Researcher: How does a binder grip a patch of leucine, isoleucine and valine ringed by charges of both signs? That is the problem posed by this site on a hydrogenase maturation protease from Pseudomonadota.

The target sequence: MSVVVFAVGNPSRGDDALGPLLMAGLEQQARPGVHLVSDFQLQIEHALDLEGHQLALFIDAGTGTPAPFDFREIGPAATRPVSSHALAPEAVLQVYADIQRRPPPAAFVLCVCGEDFRLGEGLSPAAERNLAAARGHLERCLEQADPACWRRYIDSLAASELST

The starting design, a 74-residue helical minibinder: SEEEEIRRELKRLLYRAYLIQMNGAAGRKEAKEILEEVLEEARKYGFKEIIDLVYNLLERIRRRARDDDDDDDD

Modelled complex:
Amino acid sequence: MSVVVFAVGNPSRGDDALGPLLMAGLEQQARPGVHLVSDFQLQIEHALDLEGHQLALFIDAGTGTPAPFDFREIGPAATRPVSSHALAPEAVLQVYADIQRRPPPAAFVLCVCGEDFRLGEGLSPAAERNLAAARGHLERCLEQADPACWRRYIDSLAASELST
Amino acid sequence: SEEEEIRRELKRLLYRAYLIQMNGAAGRKEAKEILEEVLEEARKYGFKEIIDLVYNLLERIRRRARDDDDDDDD
């Protein structure tokens, strides 16, 4: 199954490098059927990169994200494109659907919990732990690049949270 | 290939026109101009899928203009 993986973030801004760092690991692995797209932020033209793929993964970092990461399925959502400086992944899916008049690929977000996005900083210690956990999850996802599998992983993560 | 690069560039312009058309009447006019250029090039190269996408977006622009006229009570 063909997967496109988007990684957004600024590698020079502390924990905003979490997406780029995960992407760098994937680039070294050269996985067949996995297409990689990097940028500082999502742009409207990223909808073009969805073409020909059955599955999409958006890798991001956020300070409001539960540790170690959040993993969820997303769908297209209408957006106001005014002065949009950065598009949400849901908006990229919506643009694709509007133009193609077809549903976009099944799409998921992996958002890694970050603490410090200051320019010129390396990763915080907490972000390094979160990165390791996210890397393990990302590798598991890409070994079984299938929407049904990824939905079961979401269910499994939710069940694990309840057991604590 | 050069042909695949042109195909990708025309699609990039088409997605950009989608964003531009959302900026009211001036944006719709600018987007139509971009789409006319994309259409001309797509026909030249026989990119039927791009021709279809252009017509889909032009139809969306017509619906958007109609909605603005209905809601616009200047």
């Amino acid at each position: 199954m063909s997967v496109v993986v988007f990684a957004v973030g600024n590698p020079s801004r502390g924990d905003d490098a979490l997406g780029p760092l995960l992407m760098a690991g994937l680039e070294q692995q050269a996985r067949p059927g996995v297409h990689l797209v990097s940028d500082f932020q999502l742009q409207i033209e990223h909808a073009l990169d969805l073409e020909g793929h059955q599955l999409a993964l958006f890798i991001d970092a956020g300070t409001g994200t539960p540790a170690p990461f959040d993993f969820r399925e997303i769908g297209p959502a209408a957006t106001r494109p005014v002065s949009s400086h950065a598009l949400a992944p849901e908006a990229v899916l919506q643009v694709y659907a509007d133009i193609q008049r077809r549903p976009p690929p099944a799409a998921f977000v992996l958002c890694v919990c970050g603490e410090d996005f200051r320019l010129g900083e390396g990763l915080s210690p907490a972000a390094e732990r979160n990165l390791a956990a996210a890397r393990g999850h990302l590798e598991r996802c890409l070994e079984q690049a299938d929407p049904a599998c990824w939905r079961r992983y979401i269910d499994s993560l939710a069940a694990s949270e309840l057991s604590t | 290939s050069e042909e695949e690069e042109i195909r990708r560039e025309l699609k990039r312009l088409l997605y950009r026109a989608y964003l531009i058309q959302m900026n009211g009447a001036a944006g719709r006019k600018e987007a139509k101009e971009i789409l006319e250029e994309v259409l001309e090039e797509a026909r030249k190269y026989g990119f039927k899928e791009i021709i279809d996408l252009v017509y889909n977006l032009l139809e969306r622009i017509r619906r958007r203009a109609r909605d603005d006229d209905d809601d616009d009570d200047d």

Modeller: All structures and binding effects here are predictions and could be mistaken. The binder's first and third helices meet a target surface that includes nonpolar Ile44, Leu48, Val95 and Ile99, bordered by acidic Glu45, Asp49, Glu51 and Asp98 and basic Arg101.

Researcher: What happens with glycine in place of the binder's Leu14, in the first helix?

Modeller: Predicted binding is weaker. Leucine rests against the target's Ile99, while glycine has no side chain to offer, and the binder's Leu53 also loses the target's Gln100. Lost nonpolar contact and a floppier helix are plausible causes. The parent sequence, our best so far, stays.

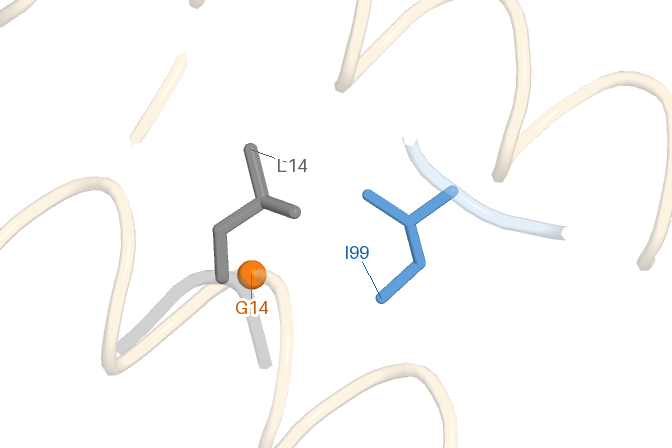
Glycine in place of Leu14 near Ile99, with the old side chain gray, the new residue orange and target residues blue. Dashes in these pictures mark polar contacts in a single prediction; only those that persist from model to model count as bonds in the text.

Researcher: And asparagine in place of Arg12, on that helix?

Modeller: It is predicted to destabilize the complex, so Arg12 stays. Arginine lies against the target's Glu45, but the shorter asparagine only grazes Glu45 and Leu48. The binder's Arg8 also loses the target's Leu48 and its salt bridge to Asp49. This acidic edge may suit long, positive side chains.

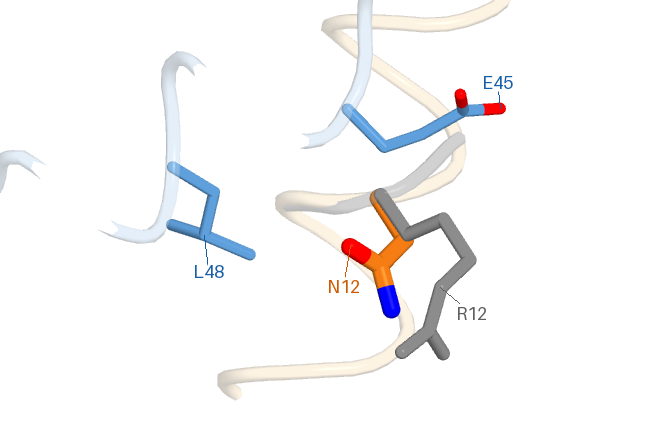
Asparagine in place of Arg12, with the target's Glu45 and Leu48.

Researcher: What about glutamate in place of Lys11, lysine in place of Arg16, histidine in place of Tyr18 and arginine in place of Glu59?

Modeller: Predicted affinity is lower, and the set is dropped. The binder docks differently. Positions 11, 16 and 59 lose their salt bridges to the target's Glu51, Glu45 and Arg101, and Arg59 meets Leu48 instead. Histidine keeps none of tyrosine's hold on the target's Val95, Asp98 and Ile99. The charge reversals are suspects, but neither is isolated.

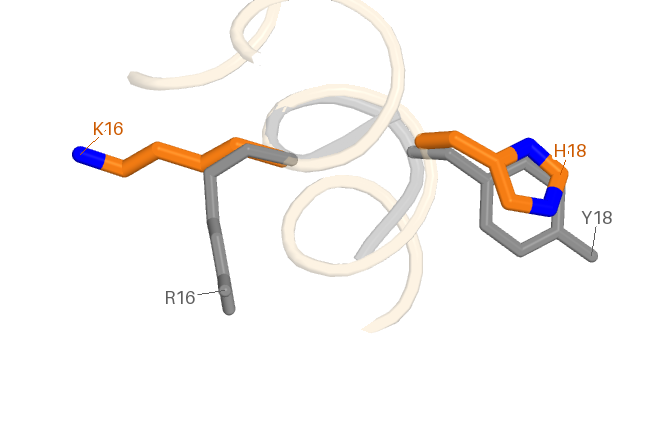
Histidine in place of Tyr18 and lysine in place of Arg16, with the old binder laid onto the new pose.

Researcher: Valine in place of Ile50, in the third helix?

Modeller: This is predicted to strengthen binding and becomes the parent sequence. Neither side chain makes lasting contact with the target, and the binder's Glu49 comes near the target's like-charged Glu51, so the contacts don't explain the gain.

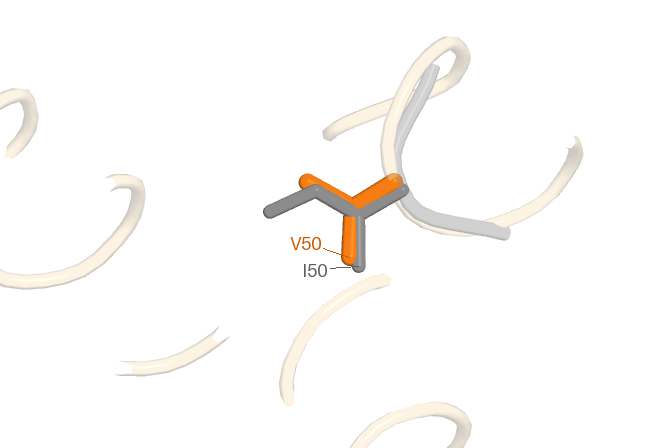
Valine in place of the binder's Ile50.

Researcher: Further along that helix, valine in place of Arg60?

Modeller: Predicted affinity is higher, and the mutation is carried forward. Arginine forms a salt bridge with the target's Asp98, which valine merely brushes. The contacts offer no clear reason, though an exposed salt bridge may barely repay the cost of shedding water.

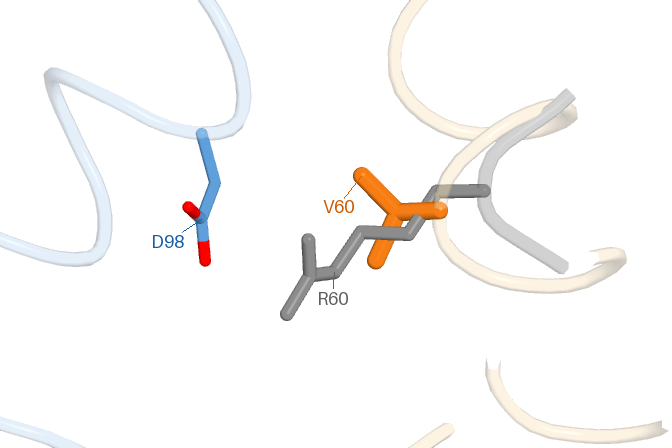
Valine in place of Arg60, beside the target's Asp98.

Researcher: Take leucine in place of Met22, glutamine in place of Ala25, methionine in place of Leu53 and alanine in place of Arg64.

Modeller: Predicted binding is about the same, so the parent sequence stands. Met22 spans the target's Thr79, Arg80 and Pro81, while leucine keeps only Pro81. Met53 preserves contact with the target's Ile99 and Gln100, and the other mutations contribute no contact. The binder's Glu49 gains a salt bridge to the target's Arg102, while its Tyr18 loses Ile44.

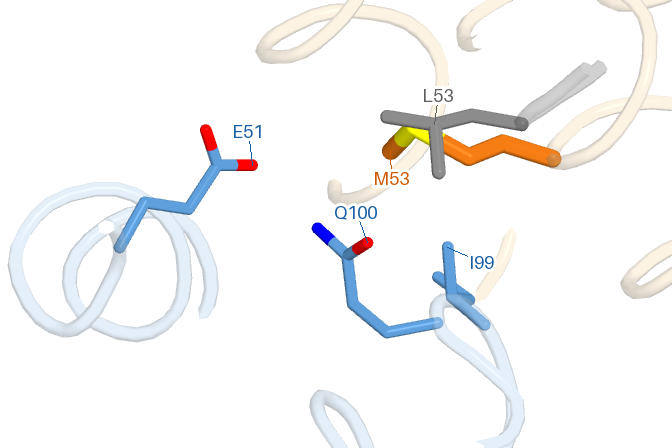
Methionine in place of Leu53, with the target's Glu51, Ile99 and Gln100.

Researcher: And glutamine in place of Ala25 alone?

Modeller: It leaves predicted affinity essentially unchanged and is not kept. Neither residue engages the target from this spot in the second helix.

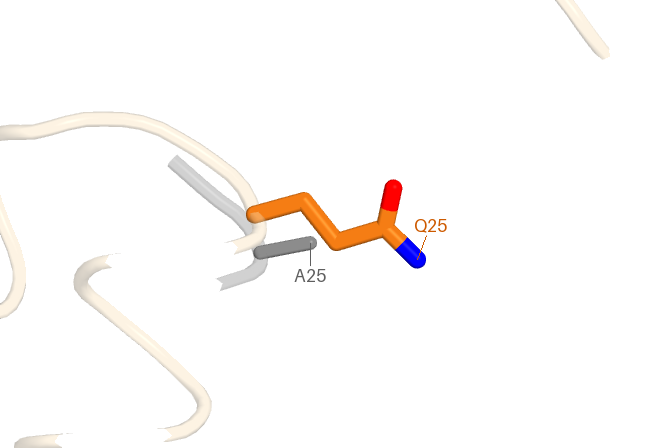
Glutamine in place of the binder's Ala25.

Researcher: Aspartate in place of Glu59, in the third helix?

Modeller: The complex is predicted to be about as stable, so Glu59 remains. In this parent sequence glutamate only skims the target's Arg101, whereas aspartate forms a salt bridge with it. An extra ion pair need not pay.

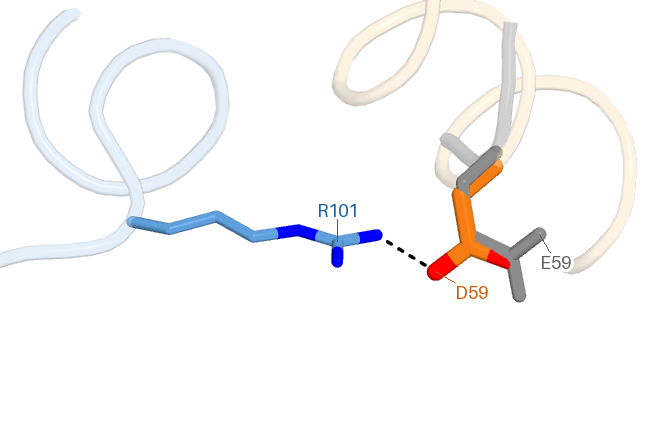
Aspartate in place of Glu59, beside the target's Arg101.

Researcher: What of methionine in place of Arg12, asparagine in place of Met22, phenylalanine in place of Asn23 and aspartate in place of Asn56?

Modeller: Predicted binding is much weaker, and none is kept. Met12 sits more closely against the target's Glu45 and Leu48, but Asn22 and Phe23 only graze the target's Arg80 to Ser84 loop. Asn56 hydrogen-bonds to the backbone of the target's Ile99, and aspartate loses that bond, perhaps because it lacks the amide donor. The blame may be shared.

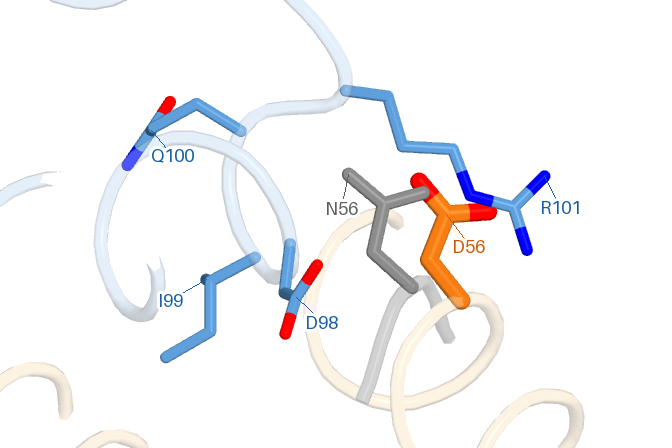
Aspartate in place of Asn56, with the target's Asp98, Ile99, Gln100 and Arg101.

Researcher: Leucine in place of Met22 by itself?

Modeller: Predicted affinity holds level, and the parent sequence stays. Leucine lets go of the target's Thr79, Arg80 and Pro81, while the binder's Arg12 settles against the target's Glu45. Those loop contacts appear dispensable.

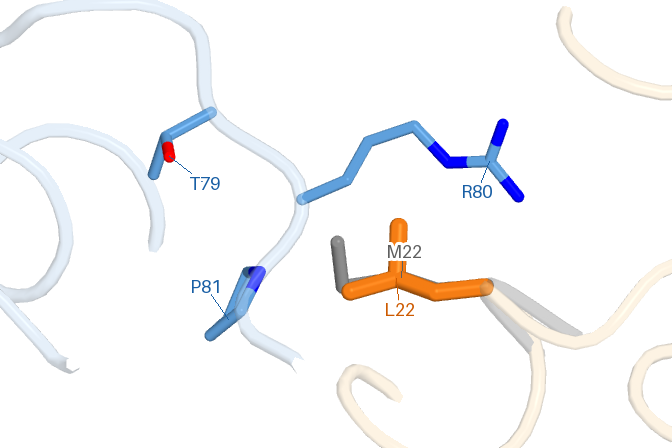
Leucine in place of Met22, with the target's Thr79, Arg80 and Pro81.

Researcher: And only methionine in place of Leu53?

Modeller: Predicted binding hardly moves, so it is set aside. Methionine, similarly nonpolar, still covers the target's Ile99 but gives up Gln100.

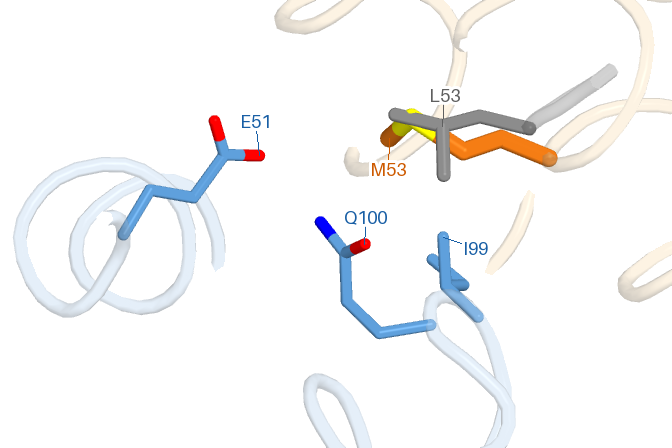
Methionine in place of Leu53, near the target's Glu51, Ile99 and Gln100.

Researcher: Glutamate in place of Met22?

Modeller: Predicted affinity is similar, and Met22 stays. Of the target's loop residues, glutamate retains only Pro81 and forms no salt bridge with Arg80. This end of the first helix seems to tolerate a charge.

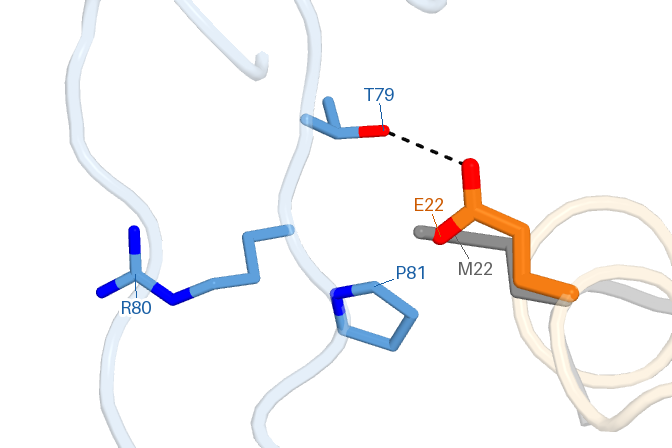
Glutamate in place of Met22, beside the target's Thr79, Arg80 and Pro81.

Researcher: Suppose a step combines valine in place of Leu14, glycine in place of Leu19, leucine in place of Met22 and methionine in place of Leu53.

Modeller: That is predicted to stabilize the complex and gives the new parent sequence. Val14 and Met53 keep contact with the target's Ile99, and the binder's Leu57 joins them. Gly19 largely releases the target's Ile44, Leu22 shifts to Ser83 and Ser84, and the binder's Glu49 pairs with the target's Arg102. Removing bulk may let the helices settle differently. Leu22 and Met53 are each neutral alone, but no single mutation can be credited.

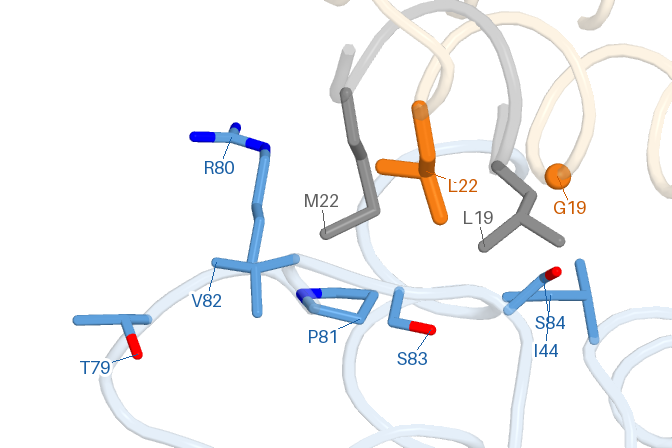
Leucine in place of Met22 and glycine in place of Leu19, with the target's Ile44 and Thr79 through Ser84.

Researcher: Arginine in place of Lys32, aspartate in place of Glu49, alanine in place of Arg64 and asparagine in place of Asp71?

Modeller: Predicted binding is comparable, and the parent sequence is retained. The shorter Asp49 loses the salt bridge to the target's Arg102 and remains near Glu51, while the binder's Val60 slips off the target's Asp98. The other mutated positions have little or no contact to lose.

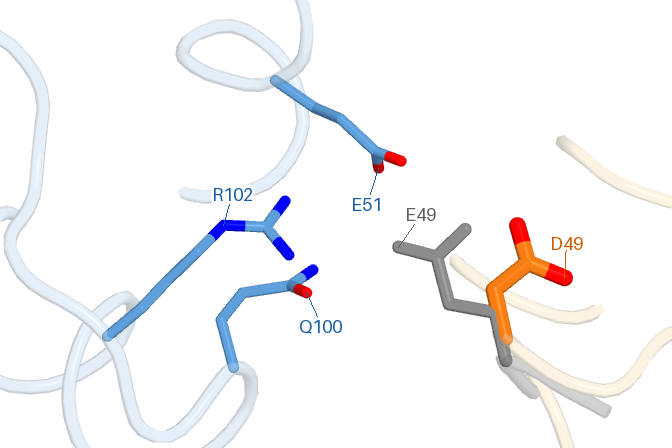
Aspartate in place of Glu49, with the target's Glu51, Gln100 and Arg102.

Researcher: Asparagine in place of Met53?

Modeller: Predicted affinity is much the same, so Met53 stays. Where methionine leans on the target's Ile99 and Gln100, asparagine hydrogen-bonds to Gln100 and the Ile99 backbone. The binder's Leu57 loses Ile99, so polar gains may offset nonpolar losses.

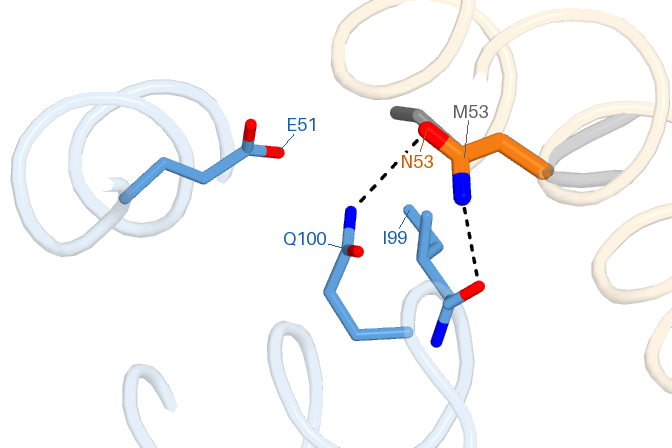
Asparagine in place of Met53, with the target's Glu51, Ile99 and Gln100.

Researcher: Consider lysine in place of Arg16, phenylalanine in place of Tyr18, tyrosine in place of Leu22 and histidine in place of Asn56.

Modeller: These are predicted to weaken binding greatly and are discarded. Lacking the hydroxyl, Phe18 loses the hydrogen bond to the target's Asp98, along with contact to Ile44 and Pro81. Tyr22 moves to the target's Arg80 and Pro81, and His56 bonds to the backbone of Asp98 instead of Ile99. The binder's Val14, Met53 and Leu57 all leave the target's Ile99, suggesting a loosened nonpolar cluster.

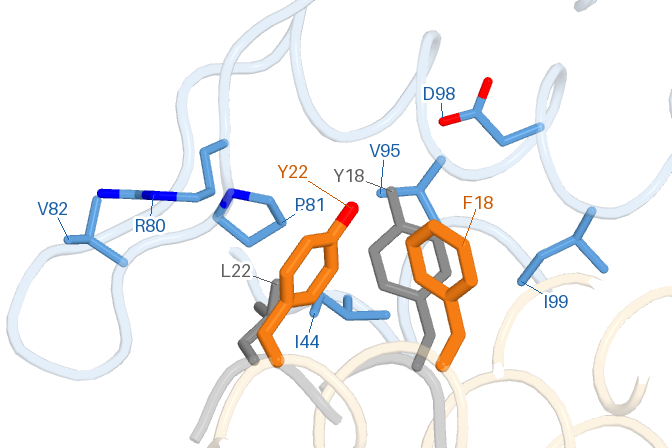
Phenylalanine in place of Tyr18 and tyrosine in place of Leu22, with target residues including Ile44, Pro81, Asp98 and Ile99.

Researcher: What does lysine in place of Arg16 do alone?

Modeller: Predicted binding is effectively unaltered, and Arg16 remains. Both positive side chains just brush the target's Glu45, so the previous step's loss probably comes from the other mutations.

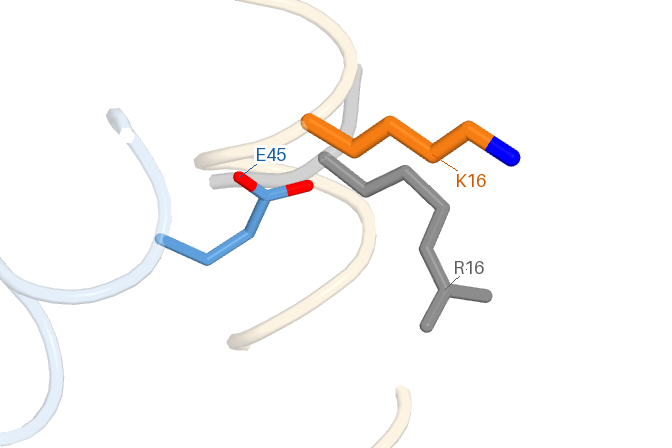
Lysine in place of Arg16, near the target's Glu45.

Researcher: Asparagine in place of Lys11, serine in place of Asn56, phenylalanine in place of Leu57 and glutamate in place of Arg63?

Modeller: Predicted affinity is far lower, and the parent sequence holds. Asn11 loses the salt bridge to the target's Glu51, and the binder's Arg8 loses its own to Asp49. Ser56 forfeits the backbone bond to the target's Ile99, which Phe57 and Val14 no longer touch. Glu63 removes a like charge near the target's Arg80, apparently without compensating.

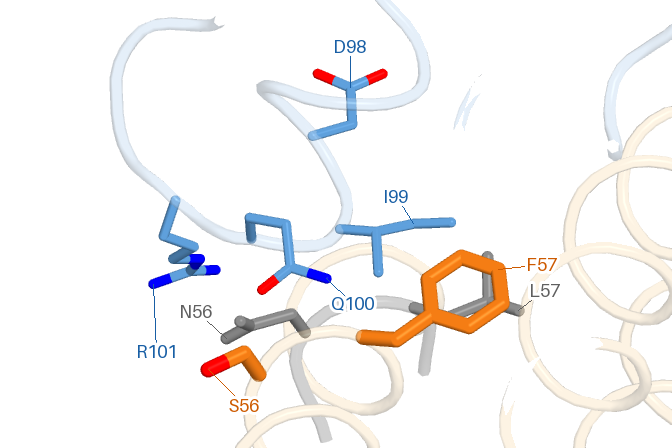
Serine in place of Asn56 and phenylalanine in place of Leu57, with the target's Asp98, Ile99, Gln100 and Arg101.

Researcher: Which design comes out best?

Modeller: The one carrying Val14, Gly19, Leu22, Val50, Met53 and Val60, whose predicted binding is far stronger than the starting design's.

Its sequence: SEEEEIRRELKRLVYRAYGIQLNGAAGRKEAKEILEEVLEEARKYGFKEVIDMVYNLLEVIRRRARDDDDDDDD

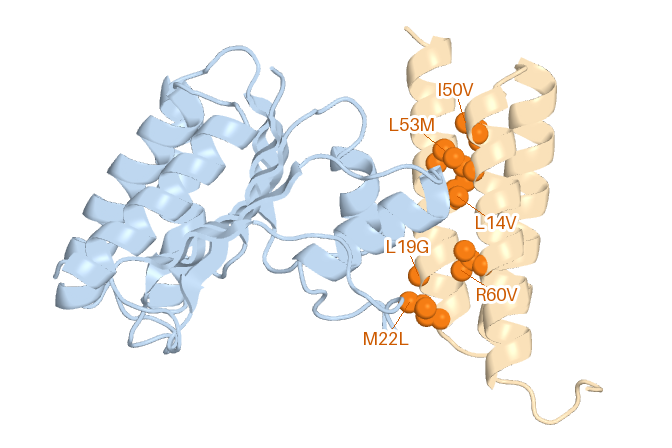
The final complex, with the target pale blue, the binder pale orange and side chains that differ from the start as orange spheres.

Researcher: So what does this target want from a binder?

Modeller: The predictions favor surrounding the target's Ile99 with aliphatic side chains at binder positions 14 and 57 and either a nonpolar or a hydrogen-bonding one at 53. The binder's Tyr15, never varied, and Tyr18 cover the target's nonpolar patch while hydrogen-bonding to Gln100 and Asp98. Long, positive side chains at binder positions 8, 11 and 12 suit the acidic edge, and valine is preferred at 50 and 60. Asparagine looks valuable at 56, since every large loss removes its backbone bond, though always alongside other mutations.

The predictions argue against glycine at 14 and asparagine at 12 and, less certainly, against replacing Lys11 or Tyr18. They give little reason to chase salt bridges from positions 49, 59 or 60.